Fitting a minibinder to an MIT_C domain-containing protein

A tyrosine, flanked by a cysteine and a valine, sits in a loop beside a stretch of helical surface that mixes greasy side chains with charged ones. That surface belongs to our target, an MIT_C domain-containing protein from Strongyloididae nematodes, and the sequence here may be just one domain of it.

Target: MPDKVDEYISDARKFIVQGKAFEDDGKAKDASDAYLQVCLILQKALKELNQNDQRRAPVNKVLVEYTDKVEKLRGCYVSSKILNETIEINEDDKGYPFSKIFGRCIDDTTTAVRIEDPYIKSKSQTINFAVFCEFLVKNAKNLKMISLKTSATECNDIVQNLKESLAERNIVLDINYGEFHDRLIRFNNGWEVDLGRGLDIYKYSAPGSIGFTDYSFRKCKKNRIRIFKILQ

The starting design, a 73-residue minibinder: NRLKKIIRDLFDDIAAAIKILSPDLAKRYREKLQIARDFFDSGGNDYEEKEVTVRLAFFLLFNIRDELREEAQ

The two are predicted to dock like this:
């Protein structure tokens, strides 16, 4: 037990020497990689130490120190998203098709879209999701993947038809059912859209009425949508 | 817990990106992703150890994401 921990500490010291040499040479990435190895080794050492071992405190202090060094060298931040726009939709407003809301988020680099929306259960909600997928197919020329996190659906046949239709276009629809609470859409190119009501934006439109197929004419529910751009 | 949410989102993004890779690349990155998951799930015995574990999982995932972005170019 103690011999293994002393071995880990010795190995960590070797990476500290390497990391400092890289840092002195201005090789920040190589330095941070070496310091990350220090952190990983010391974490293993902590797992081997009994709670009362006197070495825990100094090992933990060094671990925190080098975790901080990795952060500084990488410039990594917990969040760096920038609010681009807030869209305030009043009850019964029109002129908010998916292209208006999400069009800025799609370019030639858009290959994957992740949707978190716990309320894609009913037939109308499931059809609305399918219409959103169709919007993505129409506008994202390089789309490869759509990922959905939601609760259980009542309309497995619609979902299956959608999966098959997307697969014909070499697009994977990956659905994960569970207890998800967020309502957001994230694009692999760094756009993120927080949705107050998820995709449940539109009011009912009777078949054959104006706005049934073209959402630009649909009345909307009161909603707030925030569009973010992730730096880096 | 803000950082944990970011980490879970990174796990999901990386897992999705792996699914569209060739079989050999997908296997390699699944192994790397499992290492990060083991760190994220392991936790420590006190507050500082738990926080550091979460930060380390973030850096492992960040490295995997950067590698996947380079592979896509």
């Amino acid at each position: 037990m103690p011999d293994k921990v002393d071995e880990y500490i010795s190995d960590a010291r070797k990476f500290i020497v390497q990391g400092k040499a890289f840092e002195d040479d201005g090789k920040a990435k190589d330095a941070s990689d070496a310091y990350l190895q220090v952190c990983l080794i010391l974490q293993k050492a902590l797992k081997e130490l009994n709670q009362n071992d006197q070495r825990r405190a100094p090992v933990n202090k060094v671990l925190v120190e080098y975790t901080d060094k990795v952060e500084k060298l990488r410039g990594c931040y917990v969040s760096s998203k920038i609010l681009n726009e807030t869209i305030e939709i009043n009850e019964d407003d029109k002129g908010y098709p998916f292209s208006k809301i999400f069009g800025r988020c799609i370019d030639d680099t858009t290959t994957a879209v992740r949707i978190e929306d716990p309320y894609i259960k009913s037939k109308s909600q499931t059809i609305n999701f399918a219409v959103f997928c169709e919007f993505l197919v129409k506008n994202a020329k390089n789309l490869k993947m759509i990922s959905l996190k939601t609760s259980a659906t009542e309309c497995n046949d619609i979902v299956q038809n959608l999966k098959e239709s997307l697969a014909e276009r070499n697009i994977v629809l990956d659905i994960n059912y569970g207890e998800f609470h967020d309502r957001l859409i994230r694009f692999n190119n760094g756009w993120e859209v927080d949705l107050g009501r998820g995709l449940d934006i539109y009011k009912y439109s009777a078949p054959g009425s104006i706005g049934f197929t073209d959402y630009s004419f649909r009345k909307c529910k009161k909603n707030r949508i925030r569009i973010f751009k992730i730096l880096q | 817990n803000r950082l944990k949410k970011i980490i879970r989102d990174l796990f999901d993004d990386i897992a999705a990106a792996i699914k569209i890779l060739s079989p050999d690349l997908a296997k390699r990155y699944r192994e790397k992703l499992q290492i990060a998951r083991d760190f994220f799930d392991s936790g420590g015995n006190d507050y500082e150890e738990k926080e550091v574990t979460v930060r380390l999982a973030f850096f492992l995932l960040f490295n995997i994401r950067d590698e996947l972005r380079e592979e896509a170019q």

All structures and changes in binding described here come from computer prediction, and none is measured in the lab. Each candidate is made from the baseline, meaning the best design so far, and compared with it. Edits always refer to the binder. At the outset, the model cannot place the binder on the target with any certainty.

1. The first candidate is A16F. Per the model, it probably does not alter affinity for the target. The edit swaps a methyl group in the binder's first helix for an aromatic ring, which offers much more surface to bury. But the binder has no dependable placement with either residue, so there are no contacts to interpret. The starting design remains the baseline.

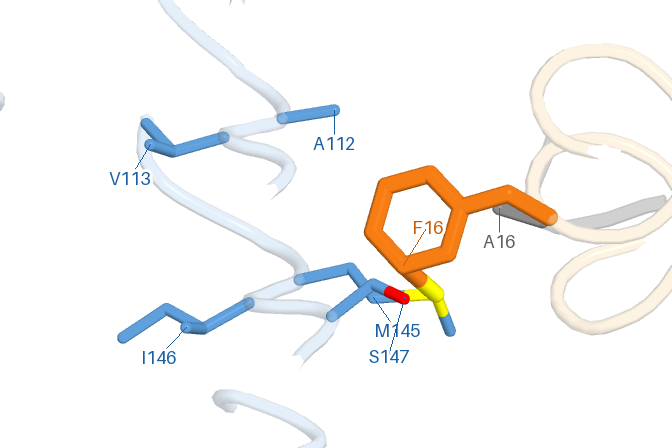
A16F near target Ala112, Val113, Met145, Ile146 and Ser147, with the old side chain in gray, the new one in orange and the target's residues in blue. In every panel, a dashed line is a polar contact in that particular model; the text counts only contacts that most of the models share.

2. Next comes V52T, in the third helix. Versus the baseline, it is predicted to bind equally well. Threonine has nearly the shape of valine, with a hydroxyl in place of one methyl. The binder's placement stays uncertain, so the tie says little about what this position would prefer in a formed interface. Val52 stays.

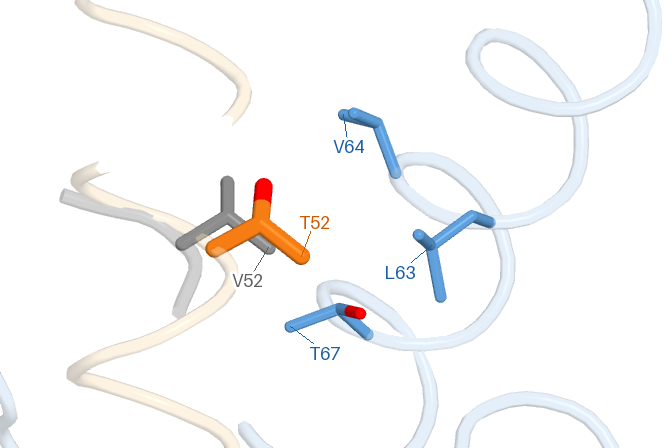
V52T with target Leu63, Val64 and Thr67, the old binder overlaid on the new pose.

3. L56V lies one turn further along that helix. As a variant of the baseline, it is expected to be a stronger binder of the target. The model now settles on a pose, with binder Val56 resting against target Cys39 and Thr67. A short, branched side chain may let the helix sit closer than leucine allows, though there is no reliable earlier pose to check this against. L56V enters the baseline.

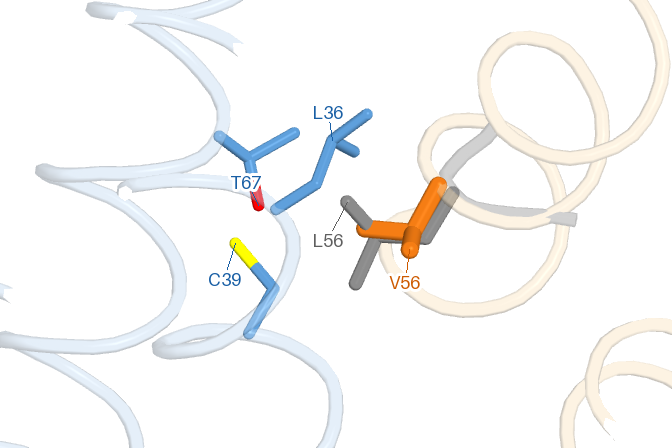
L56V with target Leu36, Cys39 and Thr67, the old binder overlaid on the new pose.

4. F58A removes a ring from the third helix. Computed binding to the target places it level with the baseline. Binder Phe58 lies against target Cys76 and Val78, either side of the loop's Tyr77, whereas alanine makes no lasting contact. A hydrogen bond from binder Thr53 to target Gln43 also disappears. The contacts do not explain why these losses come free. With no gain, Phe58 is kept.

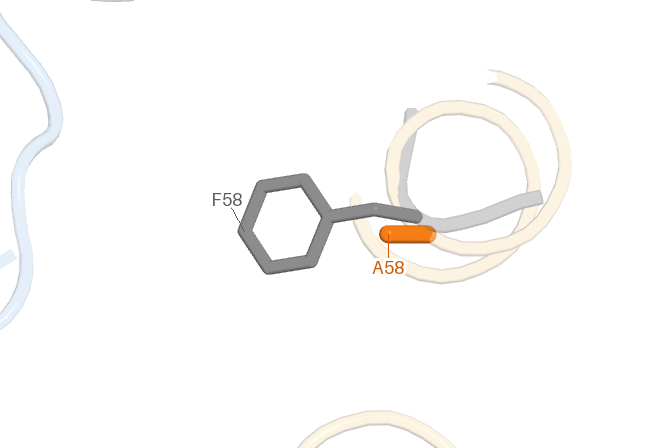
F58A, with the old binder overlaid on the new pose and no target residue near enough to draw.

5. I6Q+F62L changes the first and third helices together. Per the model, the pair probably boosts affinity for the target. Binder Ile6 has no consistent contact, while Gln6 brushes target Tyr77, Val78 and Ser79. Binder Phe62 only grazes target Arg74, but Leu62 settles against it, plausibly because arginine's hydrocarbon stem suits an aliphatic neighbor. The pose also moves. Binder Asp66 forms a salt bridge with target Arg74, binder Arg65 brings a like charge near that same residue, and binder Asn45 meets target Arg56. Meanwhile, binder Leu3 and Phe58 lose target Val78, and binder Val56 loses target Thr67. Neither edit can be credited alone, and both are carried forward.

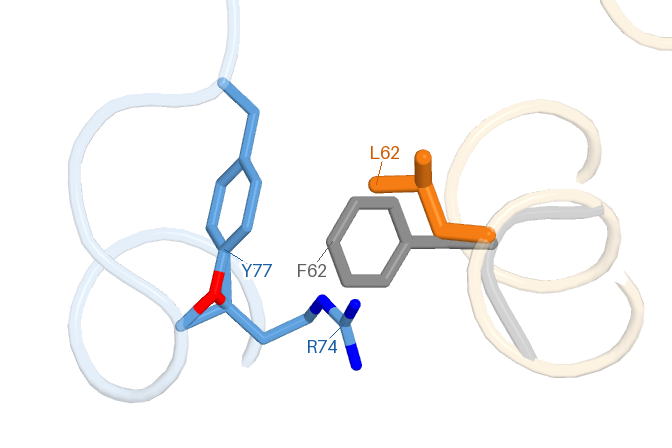
F62L with target Arg74 and Tyr77, the old binder overlaid on the new pose.

6. The next candidate is F59L, in the third helix. Versus the baseline, it is modelled as binding better. Binder Phe59 spreads across target Leu36, Thr67, Val70, Glu71, Arg74 and Tyr77, while Leu59 keeps to Val70 and Glu71. Touching more of the target does not guarantee a better fit. The rigid ring may crowd this spot, where a smaller, more flexible side chain can still cover the valine. Leu59 joins the baseline.

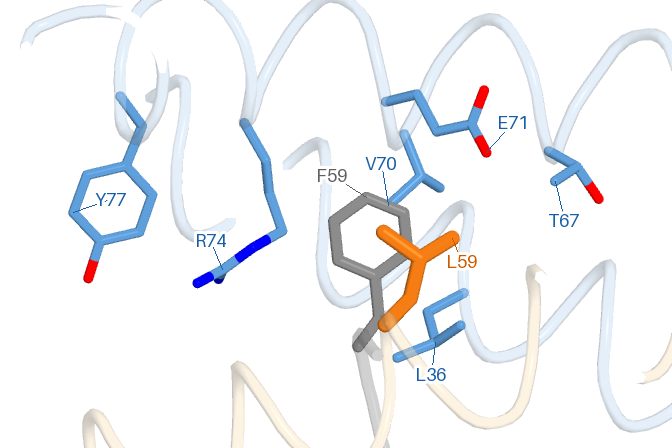
F59L with target Leu36, Thr67, Val70, Glu71, Arg74 and Tyr77.

7. K5Q takes a positive charge off the first helix. This variant is predicted to be as effective a binder as the baseline. Binder Lys5 has only a glancing contact with target Asp182, and glutamine has no regular partner. Opposite charges that meet so loosely probably contribute little, especially when exposed to water. Lys5 stays.

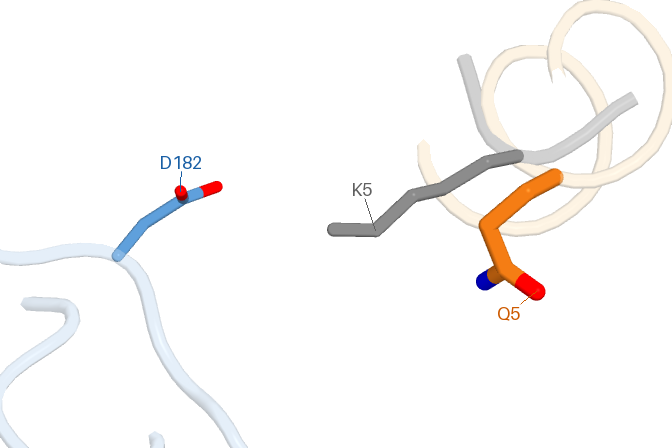
K5Q with target Asp182.

8. D13N+A16L makes two edits in the first helix. The prediction places this candidate below the baseline. Binder Asp13 forms a salt bridge with target Arg114, which neutral asparagine cannot preserve. Binder Ala16 skims target Met145 and Ser147, yet the larger leucine finds no stable contact. Elsewhere, binder Asn45 leaves target Arg56, and binder Asn63 replaces binder Leu60 against target Leu36. The broken salt bridge is a plausible cause, but the edits are not tested separately. Both are dropped.

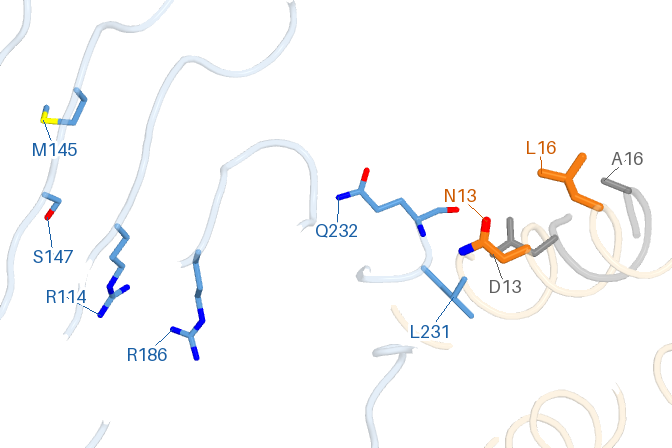
D13N+A16L with target Arg114, Met145, Ser147, Arg186, Leu231 and Gln232.

9. A17D+I20N puts polar side chains further along the first helix. Per the model, it probably leaves affinity unchanged. Binder position 17 stays clear of the target as either residue. Binder Ile20 leans on target Lys144 and Met145, and that contact vanishes with asparagine as the pose shifts. The tie suggests that this patch is dispensable, although the shift could mask a cost. The baseline stands.

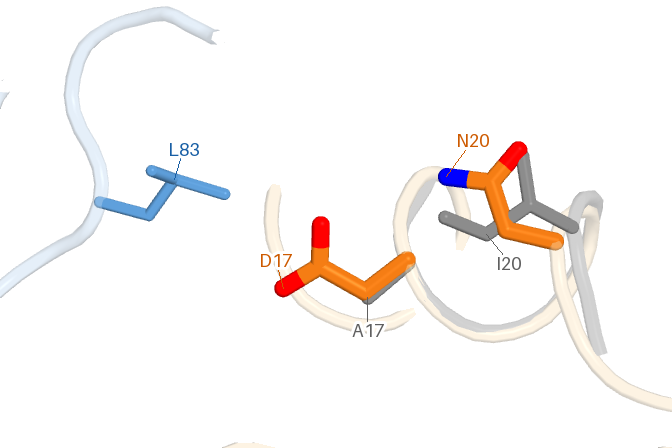
A17D+I20N with target Leu83, the old binder overlaid on the new pose.

10. N45L sits in the loop leading into the third helix. Versus the baseline, it is expected to bind better. Binder Asn45 hydrogen-bonds to the backbone of target Gln51 and nestles against that residue and target Arg56. Leucine cannot make that side-chain bond and only brushes Arg56, but the backbone of neighboring binder Gly44 now hydrogen-bonds to Gln51. The benefit may therefore come from how the loop sits, more than from anything leucine touches. Leu45 is carried forward.

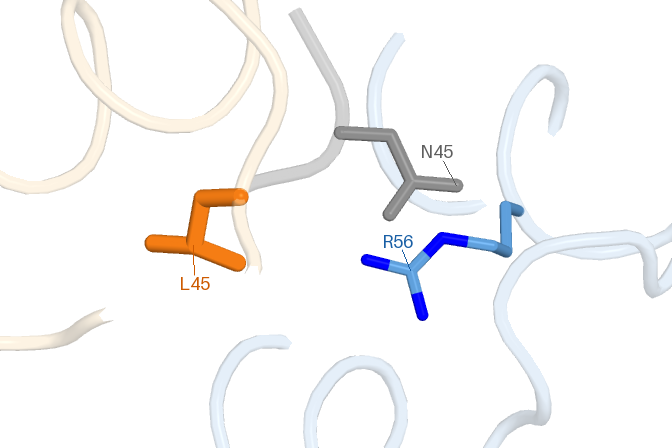
N45L with target Arg56, the old binder overlaid on the new pose.

11. E49D shortens an acidic side chain in the third helix by one methylene. As a variant of the baseline, it is predicted to be a far weaker binder. Binder Glu49 makes a salt bridge with target Arg56 and lies against target Asn60. Aspartate loses the bridge and merely grazes target Asn60 and Val64, and the bond from binder Gly44 to target Gln51 goes too. The charge is unchanged, so reach is the likely problem, perhaps compounded by aspartate's poorer fit to a helix. Glu49 stays.

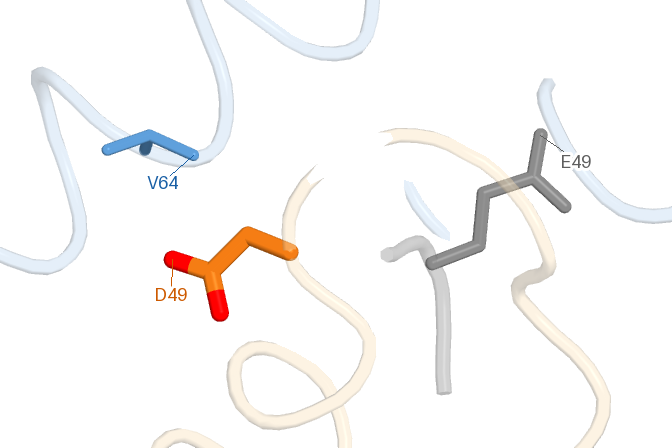
E49D with target Val64, the old binder overlaid on the new pose.

12. T53Q lengthens a polar side chain in the third helix. Its computed binding comes out level with the baseline. Binder Thr53 both hydrogen-bonds to target Gln43 and fits snugly against it, and glutamine keeps just the bond. Binder Leu45 gains contact with target Gln51 and Arg56, while binder Lys19 leaves target Met145 and binder Gly44 loses its bond to Gln51. These changes may cancel, with either residue able to satisfy Gln43. Thr53 is retained.

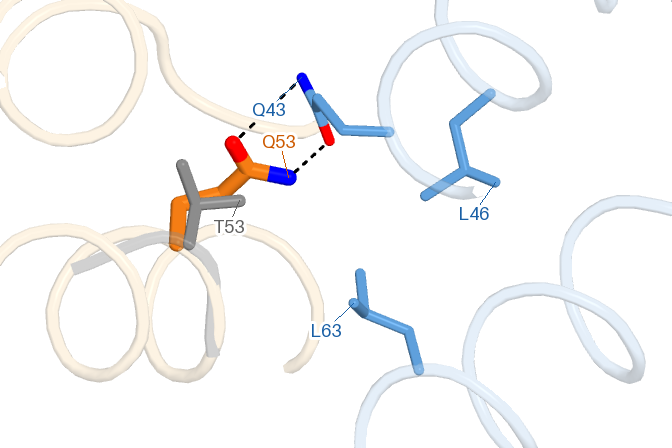
T53Q with target Gln43, Leu46 and Leu63.

13. F39L+N63S trims side chains in the second and third helices. Per the model, the combination probably raises affinity for the target. Binder Phe39 touches target Leu40 and Gln43, while Leu39 keeps only Gln43. Binder Asn63 hydrogen-bonds to target Arg74, whereas Ser63 makes light contact with target Asp33, Leu36 and Arg74. These contacts offer no clear reason for the gain. Less bulk may help the helices seat, but which edit matters is unknown. Both enter the baseline.

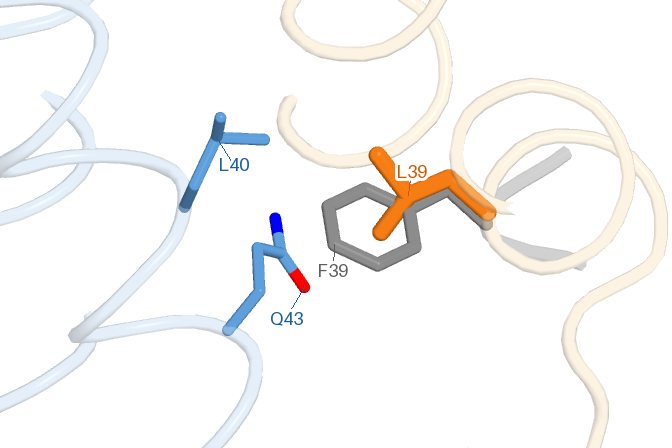
F39L with target Leu40 and Gln43.

14. F58V returns to a position in the third helix. Versus the baseline, it is predicted to bind worse. Binder Phe58 is by now back against target Val78, and valine keeps that contact. The pose shifts, however, bringing binder Leu3 against target Ile82 and Leu231, and binder Lys4 against Leu231 too. Lost bulk alone is a poor explanation, since the even smaller alanine ties on an earlier baseline. The new pose or the changed surroundings may be responsible. Phe58 stays.

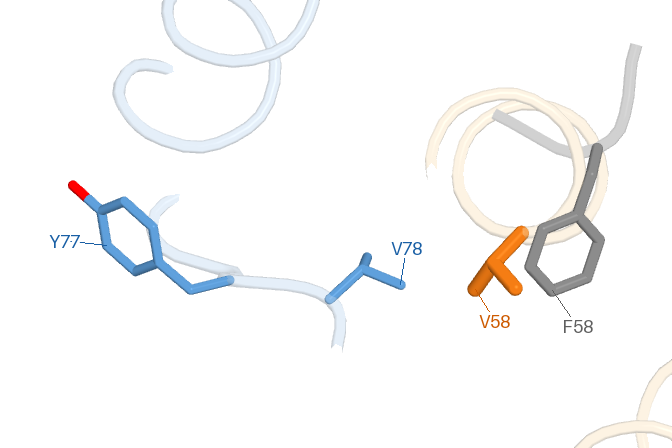
F58V with target Tyr77 and Val78.

15. L60Y adds a ring to the third helix. This variant is expected to be just as effective a binder as the baseline. Both leucine and tyrosine at binder position 60 rest on target Leu40, and a new contact between binder Asp9 and target Arg186 brings no evident benefit. The spot seems to accept either way of covering that greasy side chain. Leu60 is kept.

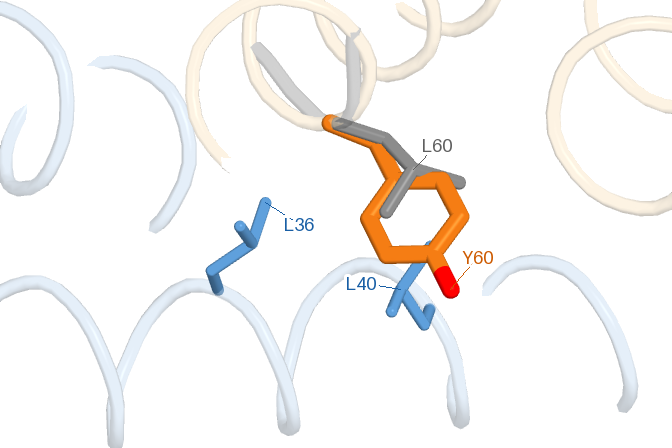
L60Y with target Leu36 and Leu40, the old binder overlaid on the new pose.

The best design overall is candidate 13, which carries I6Q+F39L+N45L+L56V+F59L+F62L+N63S. It is predicted to bind far better than the starting design, and the model is confident of its interface.

Final design: NRLKKQIRDLFDDIAAAIKILSPDLAKRYREKLQIARDLFDSGGLDYEEKEVTVRVAFLLLLSIRDELREEAQ

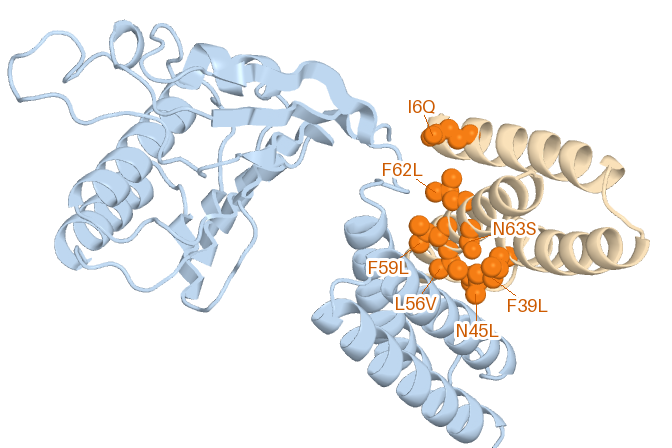
The whole final complex, with the target in pale blue, the binder in pale orange and side chains that differ from the start as orange spheres.

So what does this target want? The predictions favor an interface carried mainly by the binder's third helix, with compact hydrophobic side chains down its middle. The clearest cases are binder Val56 against target Cys39 and binder Leu59 against target Val70 and Glu71. Binder Val52 covers target Leu63, Val64 and Thr67, and binder position 60 takes leucine or tyrosine over target Leu40. Binder Phe58 and Leu3 meet target Val78. Leucines at binder positions 39 and 62, facing target Gln43 and Arg74, fit the same theme, though each arrives with a second edit.

Around that core, the predictions favor polar groups with the reach to meet their partners, above all binder Glu49 for target Arg56. Binder position 53 can hydrogen-bond to target Gln43 as threonine or glutamine, and leucine at binder position 45 accompanies a backbone bond from binder Gly44 to target Gln51. Binder Arg55 pairs with target Asp68 and Glu71, and binder Asp66 with target Arg74, although neither is tested by an edit. Nor is binder Arg65, whose like charge remains close to Arg74.

In the binder, the predictions argue against leucine at 56, phenylalanine at 59, valine at 58 and the combination D13N+A16L. Most strongly, they argue against shortening Glu49 to aspartate.